Student: The target is a TIR domain-containing protein from rosids.

Target sequence: MEAIKDSAATIAVISRRYADSRWCLEELARVVEYRKLLLPVFYQVDPSHVRKQKGPFEQDFLNLEERFGVEKVARWRRAMEKAGGISGWDSRIWE

Starting nanobody: QVKLQESGGGLVQPGGSLRLSCASSVPVSSIIVVGWYRQAPGKQRELVAGITRRRNIYYADSVKGRFTISRDDAKNTVFLQMNSLTTEDTAVYYCNAIRDEGGDPVDYWGQGTQVTVSS

Here is the predicted structure of the unmutated complex.
């Protein structure tokens, strides 16, 4: 059965240090998995780096894989990929 | 520490209007984004409207055309004007601000204000 229409939405401000905390990644993963509406704000980061876990996120994800294992981190990578693909607000354009 | 104070909630009849205020202890121009959320009993909290530092605006489909979010920098306050209210708008409304604290975005929440739409 398809996931129930999600009436809940949330703002996620994704910054250079977003992947420093597993708690941010866990929350993001739950939003994506429950198909909640997500409004990303890409704060001083390139959305393509969020989508591909590159740039400021590359080393963080390598470190997470070493600590928590590839399977656990793959879930977080998938969440980042989905979030980086959403049309949201890019703060670099503001400044 | 950022503090947010909501006000303006109350009891109103269907078709009525209310204006919610979210007063900030810091300049609203220093906040990345302010969101108004609501939570009805037994439901998940949902984003209703948002406004960024550059005044980009989001509205949930359920409130488009009825609600208006705005920002008054001189008063350090974000407003939610709610018109044409229905019983489905009954909820506790929360103000959320996300502010850059030394390179790290940090969430701040108000205490909430009750809006009740009832005959």
């Amino acid at each position: 059965m398809e996931a129930i229409k999600d009436s809940a939405a949330t703002i996620a401000v994704i910054s250079r240090r977003y992947a420093d905390s597993r708690w941010c990644l866990e929350e993001l993963a739950r939003v994506v998995e429950y198909r909640k509406l997500l409004l990303p704000v890409f704060y001083q980061v390139d959305p393509s780096h969020v989508r591909k876990q590159k740039g400021p996120f590359e080393q963080d994800f390598l470190n997470l894989e070493e600590r928590f294992g590839v399977e656990k981190v793959a879930r977080w990578r998938r969440a980042m990929e989905k979030a980086g693909g959403i049309s949201g607000w890019d703060s670099r354009i503001w400044e | 520490q950022v503090k947010l104070q909501e006000s303006g909630g109350g009891l109103v009849q269907p078709g009525g209007s209310l204006r919610l205020s979210c007063a900030s202890s810091v300049p609203v121009s220093s906040i990345i984004v302010v969101g108004w959320y609501r939570q009805a009993p037994g439901k998940q909290r949902e984003l209703v409207a948002g406004i960024t530092r550059r005044r980009n605006i989001y509205y949930a489909d359920s409130v488009k055309g009825r609600f208006t979010i705005s920002r008054d920098d001189a008063k350090n306050t974000v407003f939610l004007q709610m018109n044409s209210l229905t019983t489905e708008d009954t909820a506790v409304y929360y103000c959320n601000a996300i502010r850059d604290e030394g390179g790290d975005p940090v969430d701040y929440w108000g205490q909430g204000t009750q809006v009740t739409v009832s005959s």

Tutor: All structures and binding changes here are computed predictions, not measurements.

Student: Following G50P and I98L, how does the binder compare with the starting design?

Tutor: It is predicted to bind far worse. Originally, G50 in CDR2 grazes target W89 and I98 in CDR3 rests on target V13. The mutant has no reliable pose. Proline may strain the backbone, but neither substitution can be blamed alone.

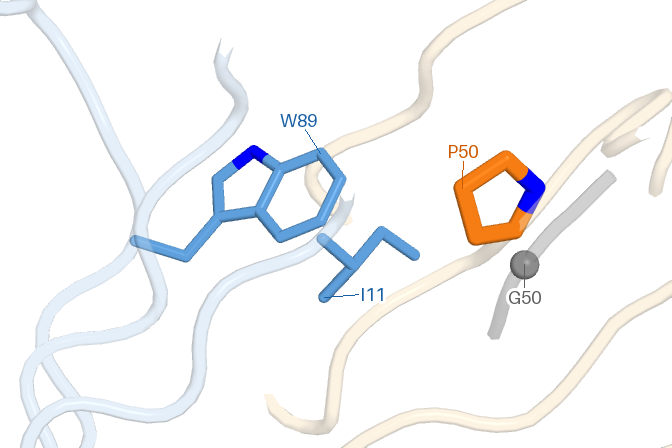
G50P near target I11 and W89, with the old side chain gray, the new one orange and target residues blue. Dashes in these pictures mark polar contacts in a single prediction; the discussion ignores those that don't recur across predictions.

Student: Does the I32V mutant bind more tightly or more loosely?

Tutor: More loosely, by prediction. I32 in CDR1 lies against target V13 and Y43, and with valine the binder cannot be placed confidently. This hydrophobic patch may need the reach of isoleucine's extra carbon.

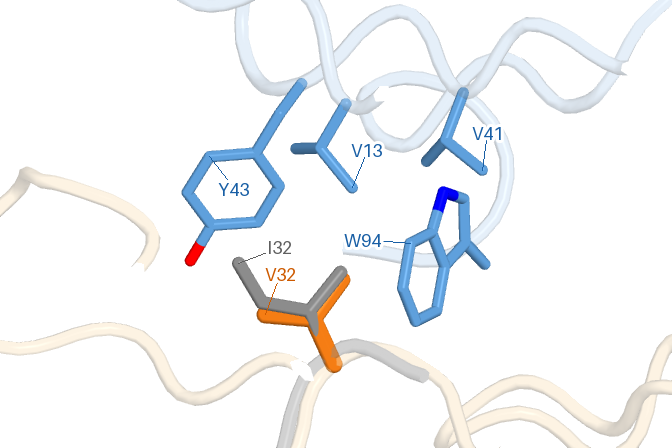
I32V with target V13, V41, Y43 and W94.

Student: Should R54D go into affinity maturation?

Tutor: It is optional; predicted binding is about the same, so the baseline stays. Either residue at this CDR2 position contacts target W94, suggesting that charge matters little here. Binder W109 also picks up target I4.

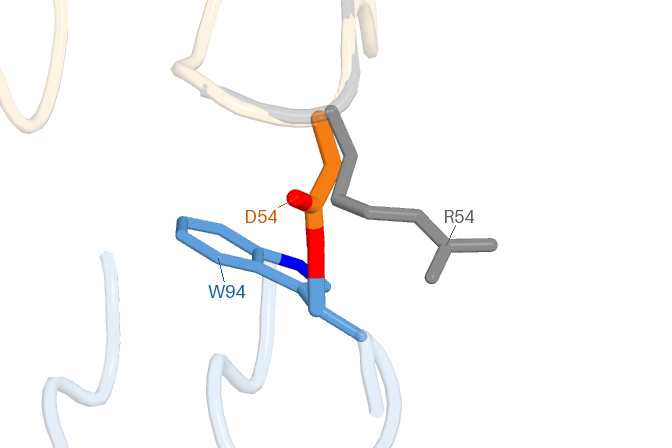
R54D beside target W94.

Student: Is the binder improved by P105I?

Tutor: It appears so in the model, and this becomes the baseline. In CDR3, isoleucine keeps proline's contacts with target V13 and S15 and adds Y43, probably covering that patch more fully. Framework L47 also gains contact with target T10.

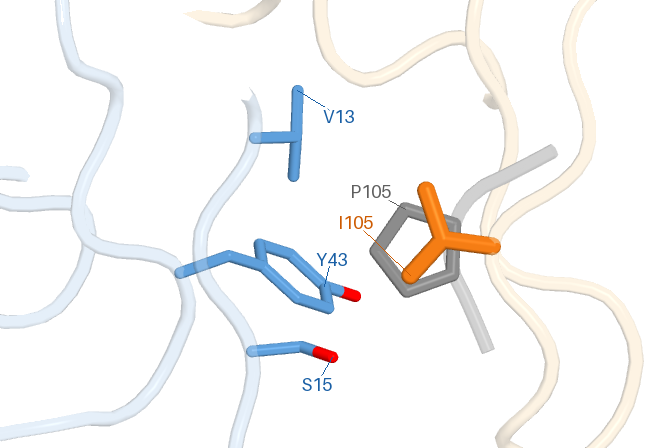
P105I with target V13, S15 and Y43.

Student: Do G35Y and D104W together improve binding, or are they a liability?

Tutor: They are a severe predicted liability, leaving no dependable pose. G35 in CDR1 sits just at target I11, where a ring may not fit. D104 in CDR3 forms a salt bridge with target R17, which tryptophan cannot make. Either could be responsible.

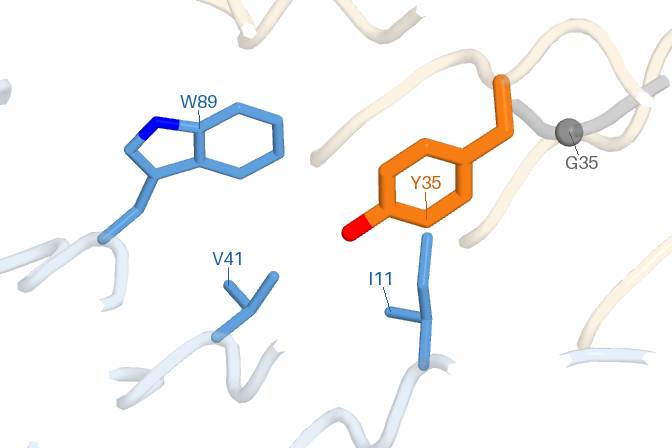
G35Y with target I11, V41 and W89.

Student: With I32D and I57T, how does the binder compare with the baseline?

Tutor: Modelled binding is far worse, with no trustworthy placement. I57 in CDR2 only skims target W89, whereas I32 sits on target V13 and Y43. Burying a charge there is the likelier cause, though the pair does not isolate it.

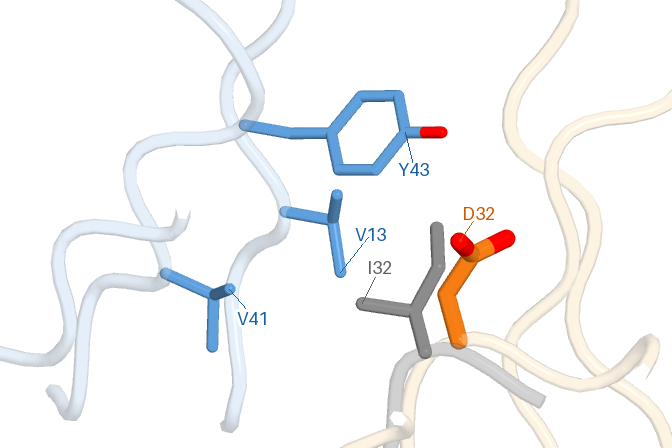
I32D with target V13, V41 and Y43.

Student: Does Y58W tighten or loosen binding?

Tutor: Neither, as predicted, so Y58 stays. Both rings lie against target L39 and W89, and this CDR2 position seems to accept a larger aromatic without profiting from it.

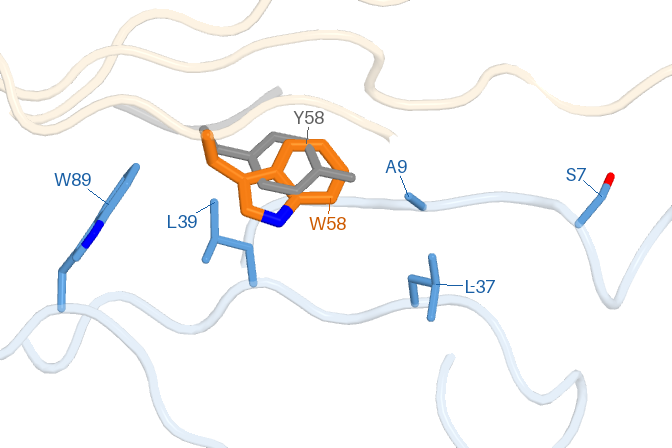
Y58W with target A9, L37, L39 and W89.

Student: Should I57Y with I105P be taken forward?

Tutor: No; the pair is expected to undermine binding. Tyrosine, like I57, hardly engages target W89, while returning to proline gives up target Y43. Given the earlier gain from P105I, the reversal probably explains the loss.

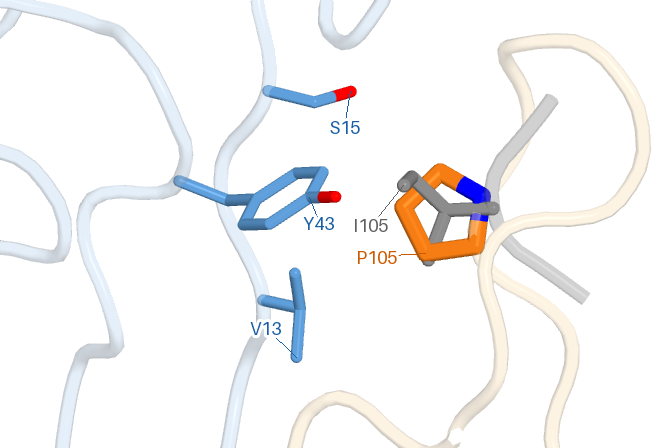
I105P with target V13, S15 and Y43.

Student: Does R54G make a better binder?

Tutor: The prediction says so, and it joins the baseline. Glycine largely gives up arginine's contact with target W94, but binder I32 and R53 now pack against that ring and N56 hydrogen-bonds to it. Removing the side chain may let its neighbours settle closer. The gain comes despite framework losses: Y37 and L47 lose hydrogen bonds to the backbone of target I11 and A9, respectively, and L47 leaves target T10.

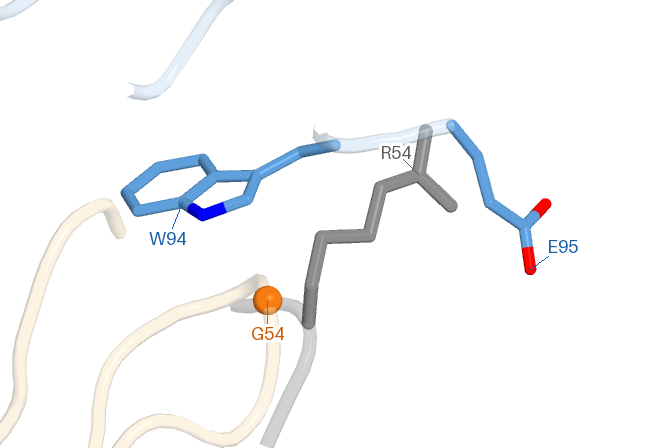
R54G near target W94 and E95.

Student: Is R53S an improvement or a liability?

Tutor: A liability in the model. R53 in CDR2 leans on target W94, which serine scarcely reaches. Arginine's long chain and flat charged tip plausibly suit an aromatic face.

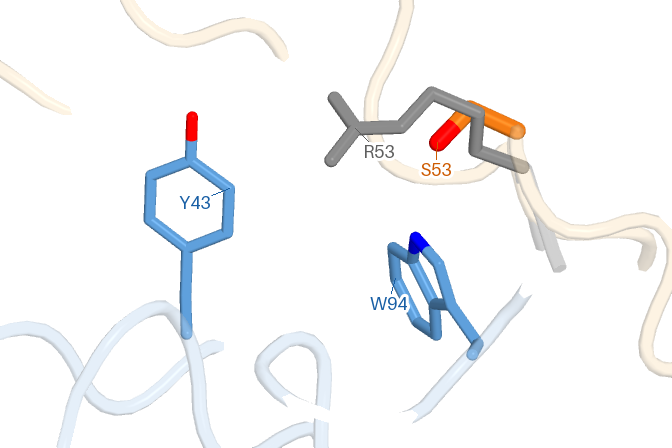
R53S with target Y43 and W94.

Student: Following G103T, how does binding compare with the baseline?

Tutor: It is computed to be worse. G103 in CDR3 only brushes target R17. Threonine gains a backbone hydrogen bond to it, but binder D104 loses its salt bridge there, apparently a poor trade.

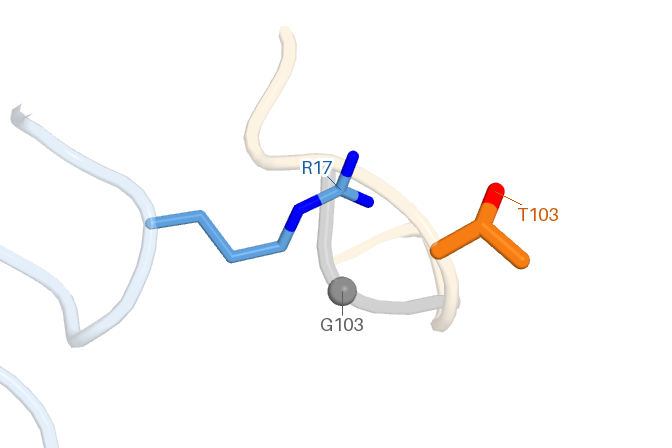
G103T beside target R17.

Student: Does the mutant with I98Y and I105W hold the target more tightly or more loosely?

Tutor: Far more loosely, by prediction. Both rings keep target V13. Y98 adds packing and a hydrogen bond at target I11, while W105 hydrogen-bonds to the V13 backbone and swaps target S15 and Y43 for Y18 and C24. Binder R53 gains a hydrogen bond to target Y43, but I32 loses target W94 and the D104 salt bridge breaks. The combined bulk may displace contacts worth more than the new ones.

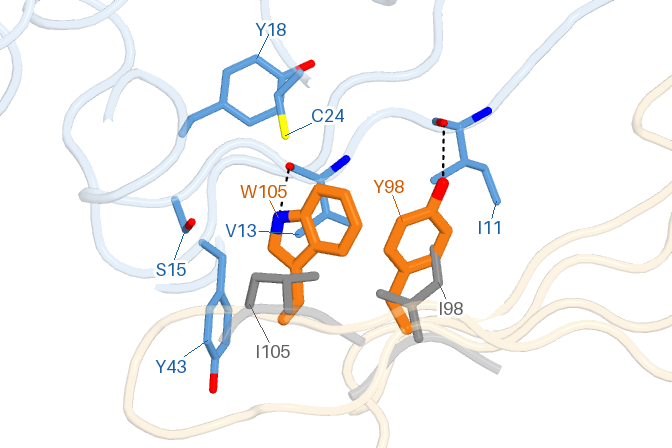
I98Y and I105W with target I11, V13, S15, Y18, C24 and Y43.

Student: Should N56G and R99Y go into affinity maturation?

Tutor: Yes; they boost predicted binding and enter the baseline. The contacts do not explain why. In CDR2, glycine forfeits asparagine's hydrogen bond to target W94 and most of its contact with W89. In CDR3, neither R99 nor Y99 touches the target consistently. Neither substitution can take the credit alone.

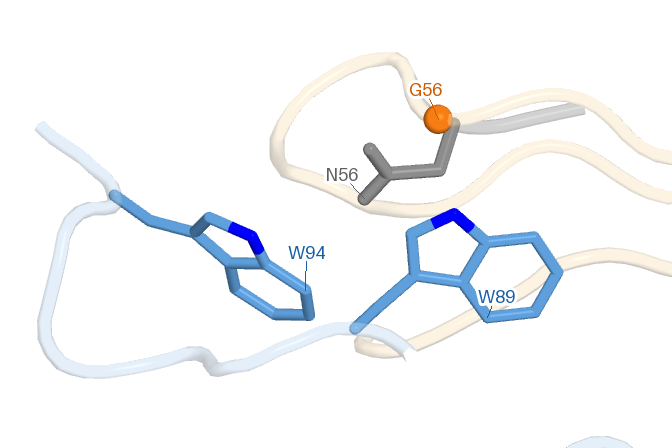
N56G near target W89 and W94.

Student: Is the binder improved by G54H?

Tutor: It appears not; modelled binding worsens. Where glycine just grazes target W94, histidine contacts target D90 and makes a backbone hydrogen bond to it. Binder V33 gains target W89, but I32 and T52 both lose W94. Again, a side chain here seems to hinder its neighbours.

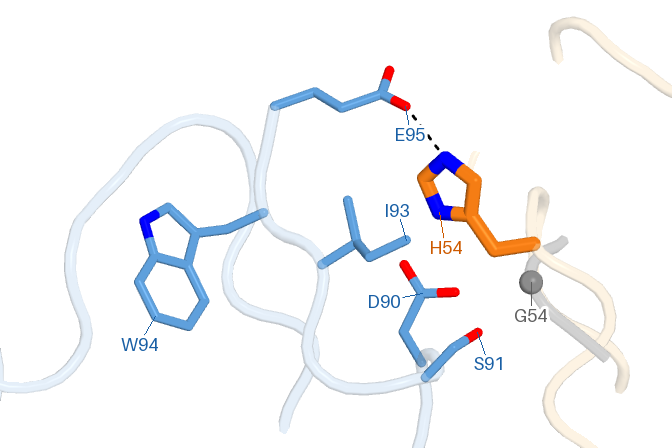
G54H with target D90, S91, I93, W94 and E95.

Student: Do V33L and I98M help or hurt?

Tutor: They are predicted to hurt badly. In CDR1, leucine keeps valine's contact with target I11 and adds W89, while methionine still meets target V13. However, the binder shifts, and its Y58 loses target L37. The longer side chains may push it out of position, though their effects cannot be separated.

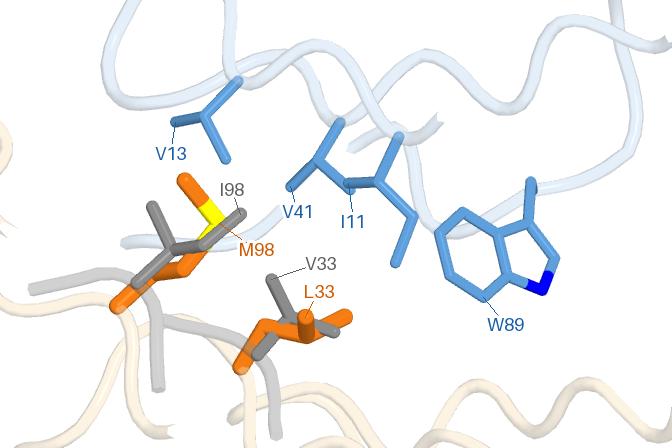
V33L and I98M with target I11, V13, V41 and W89.

Student: How does the mutant with R53S and I98V compare with the baseline?

Tutor: It is expected to bind worse. Valine retains isoleucine's contact with target V13, but serine again falls short of target W94, and binder I32 loses that ring too. R53S is unfavorable alone, so valine's contribution is unclear.

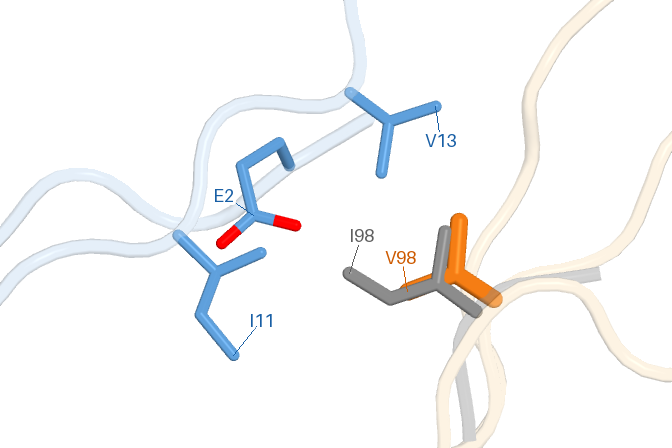
I98V with target E2, I11 and V13.

Student: Which design is best overall?

Tutor: The one carrying P105I, R54G, N56G and R99Y. It is predicted to bind far better than the start, with a confidently modelled interface.

Final sequence: QVKLQESGGGLVQPGGSLRLSCASSVPVSSIIVVGWYRQAPGKQRELVAGITRGRGIYYADSVKGRFTISRDDAKNTVFLQMNSLTTEDTAVYYCNAIYDEGGDIVDYWGQGTQVTVSS

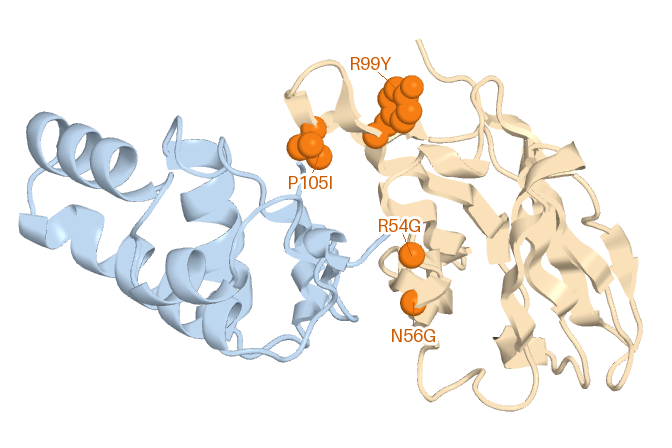
The whole final complex, target pale blue and binder pale orange, with side chains that differ from the start as orange spheres.

Student: What does this target want from a binder?

Tutor: The predictions favor closely fitted aliphatic side chains on its hydrophobic strand surface. Binder I32, I98 and I105 gather around target V13, with I32 and I105 also reaching Y43, while binder V33 and L47 cover target I11. An aromatic at binder position 58 suits target L39 and W89, and binder I32, T52 and the long R53 enclose target W94, seemingly helped by glycine at 54. The polar anchors are binder D100, hydrogen-bonded to target Y43, and D104, paired with target R17.

They argue against shortening I32 or R53, restoring a side chain at 54, or disturbing the salt bridge. Paired substitutions also cast suspicion on a charge at 32, proline at 50, and larger residues at 33, 35, 98 and 105. New contacts tend not to pay when they cost the packing around target W94 or the bridge to R17.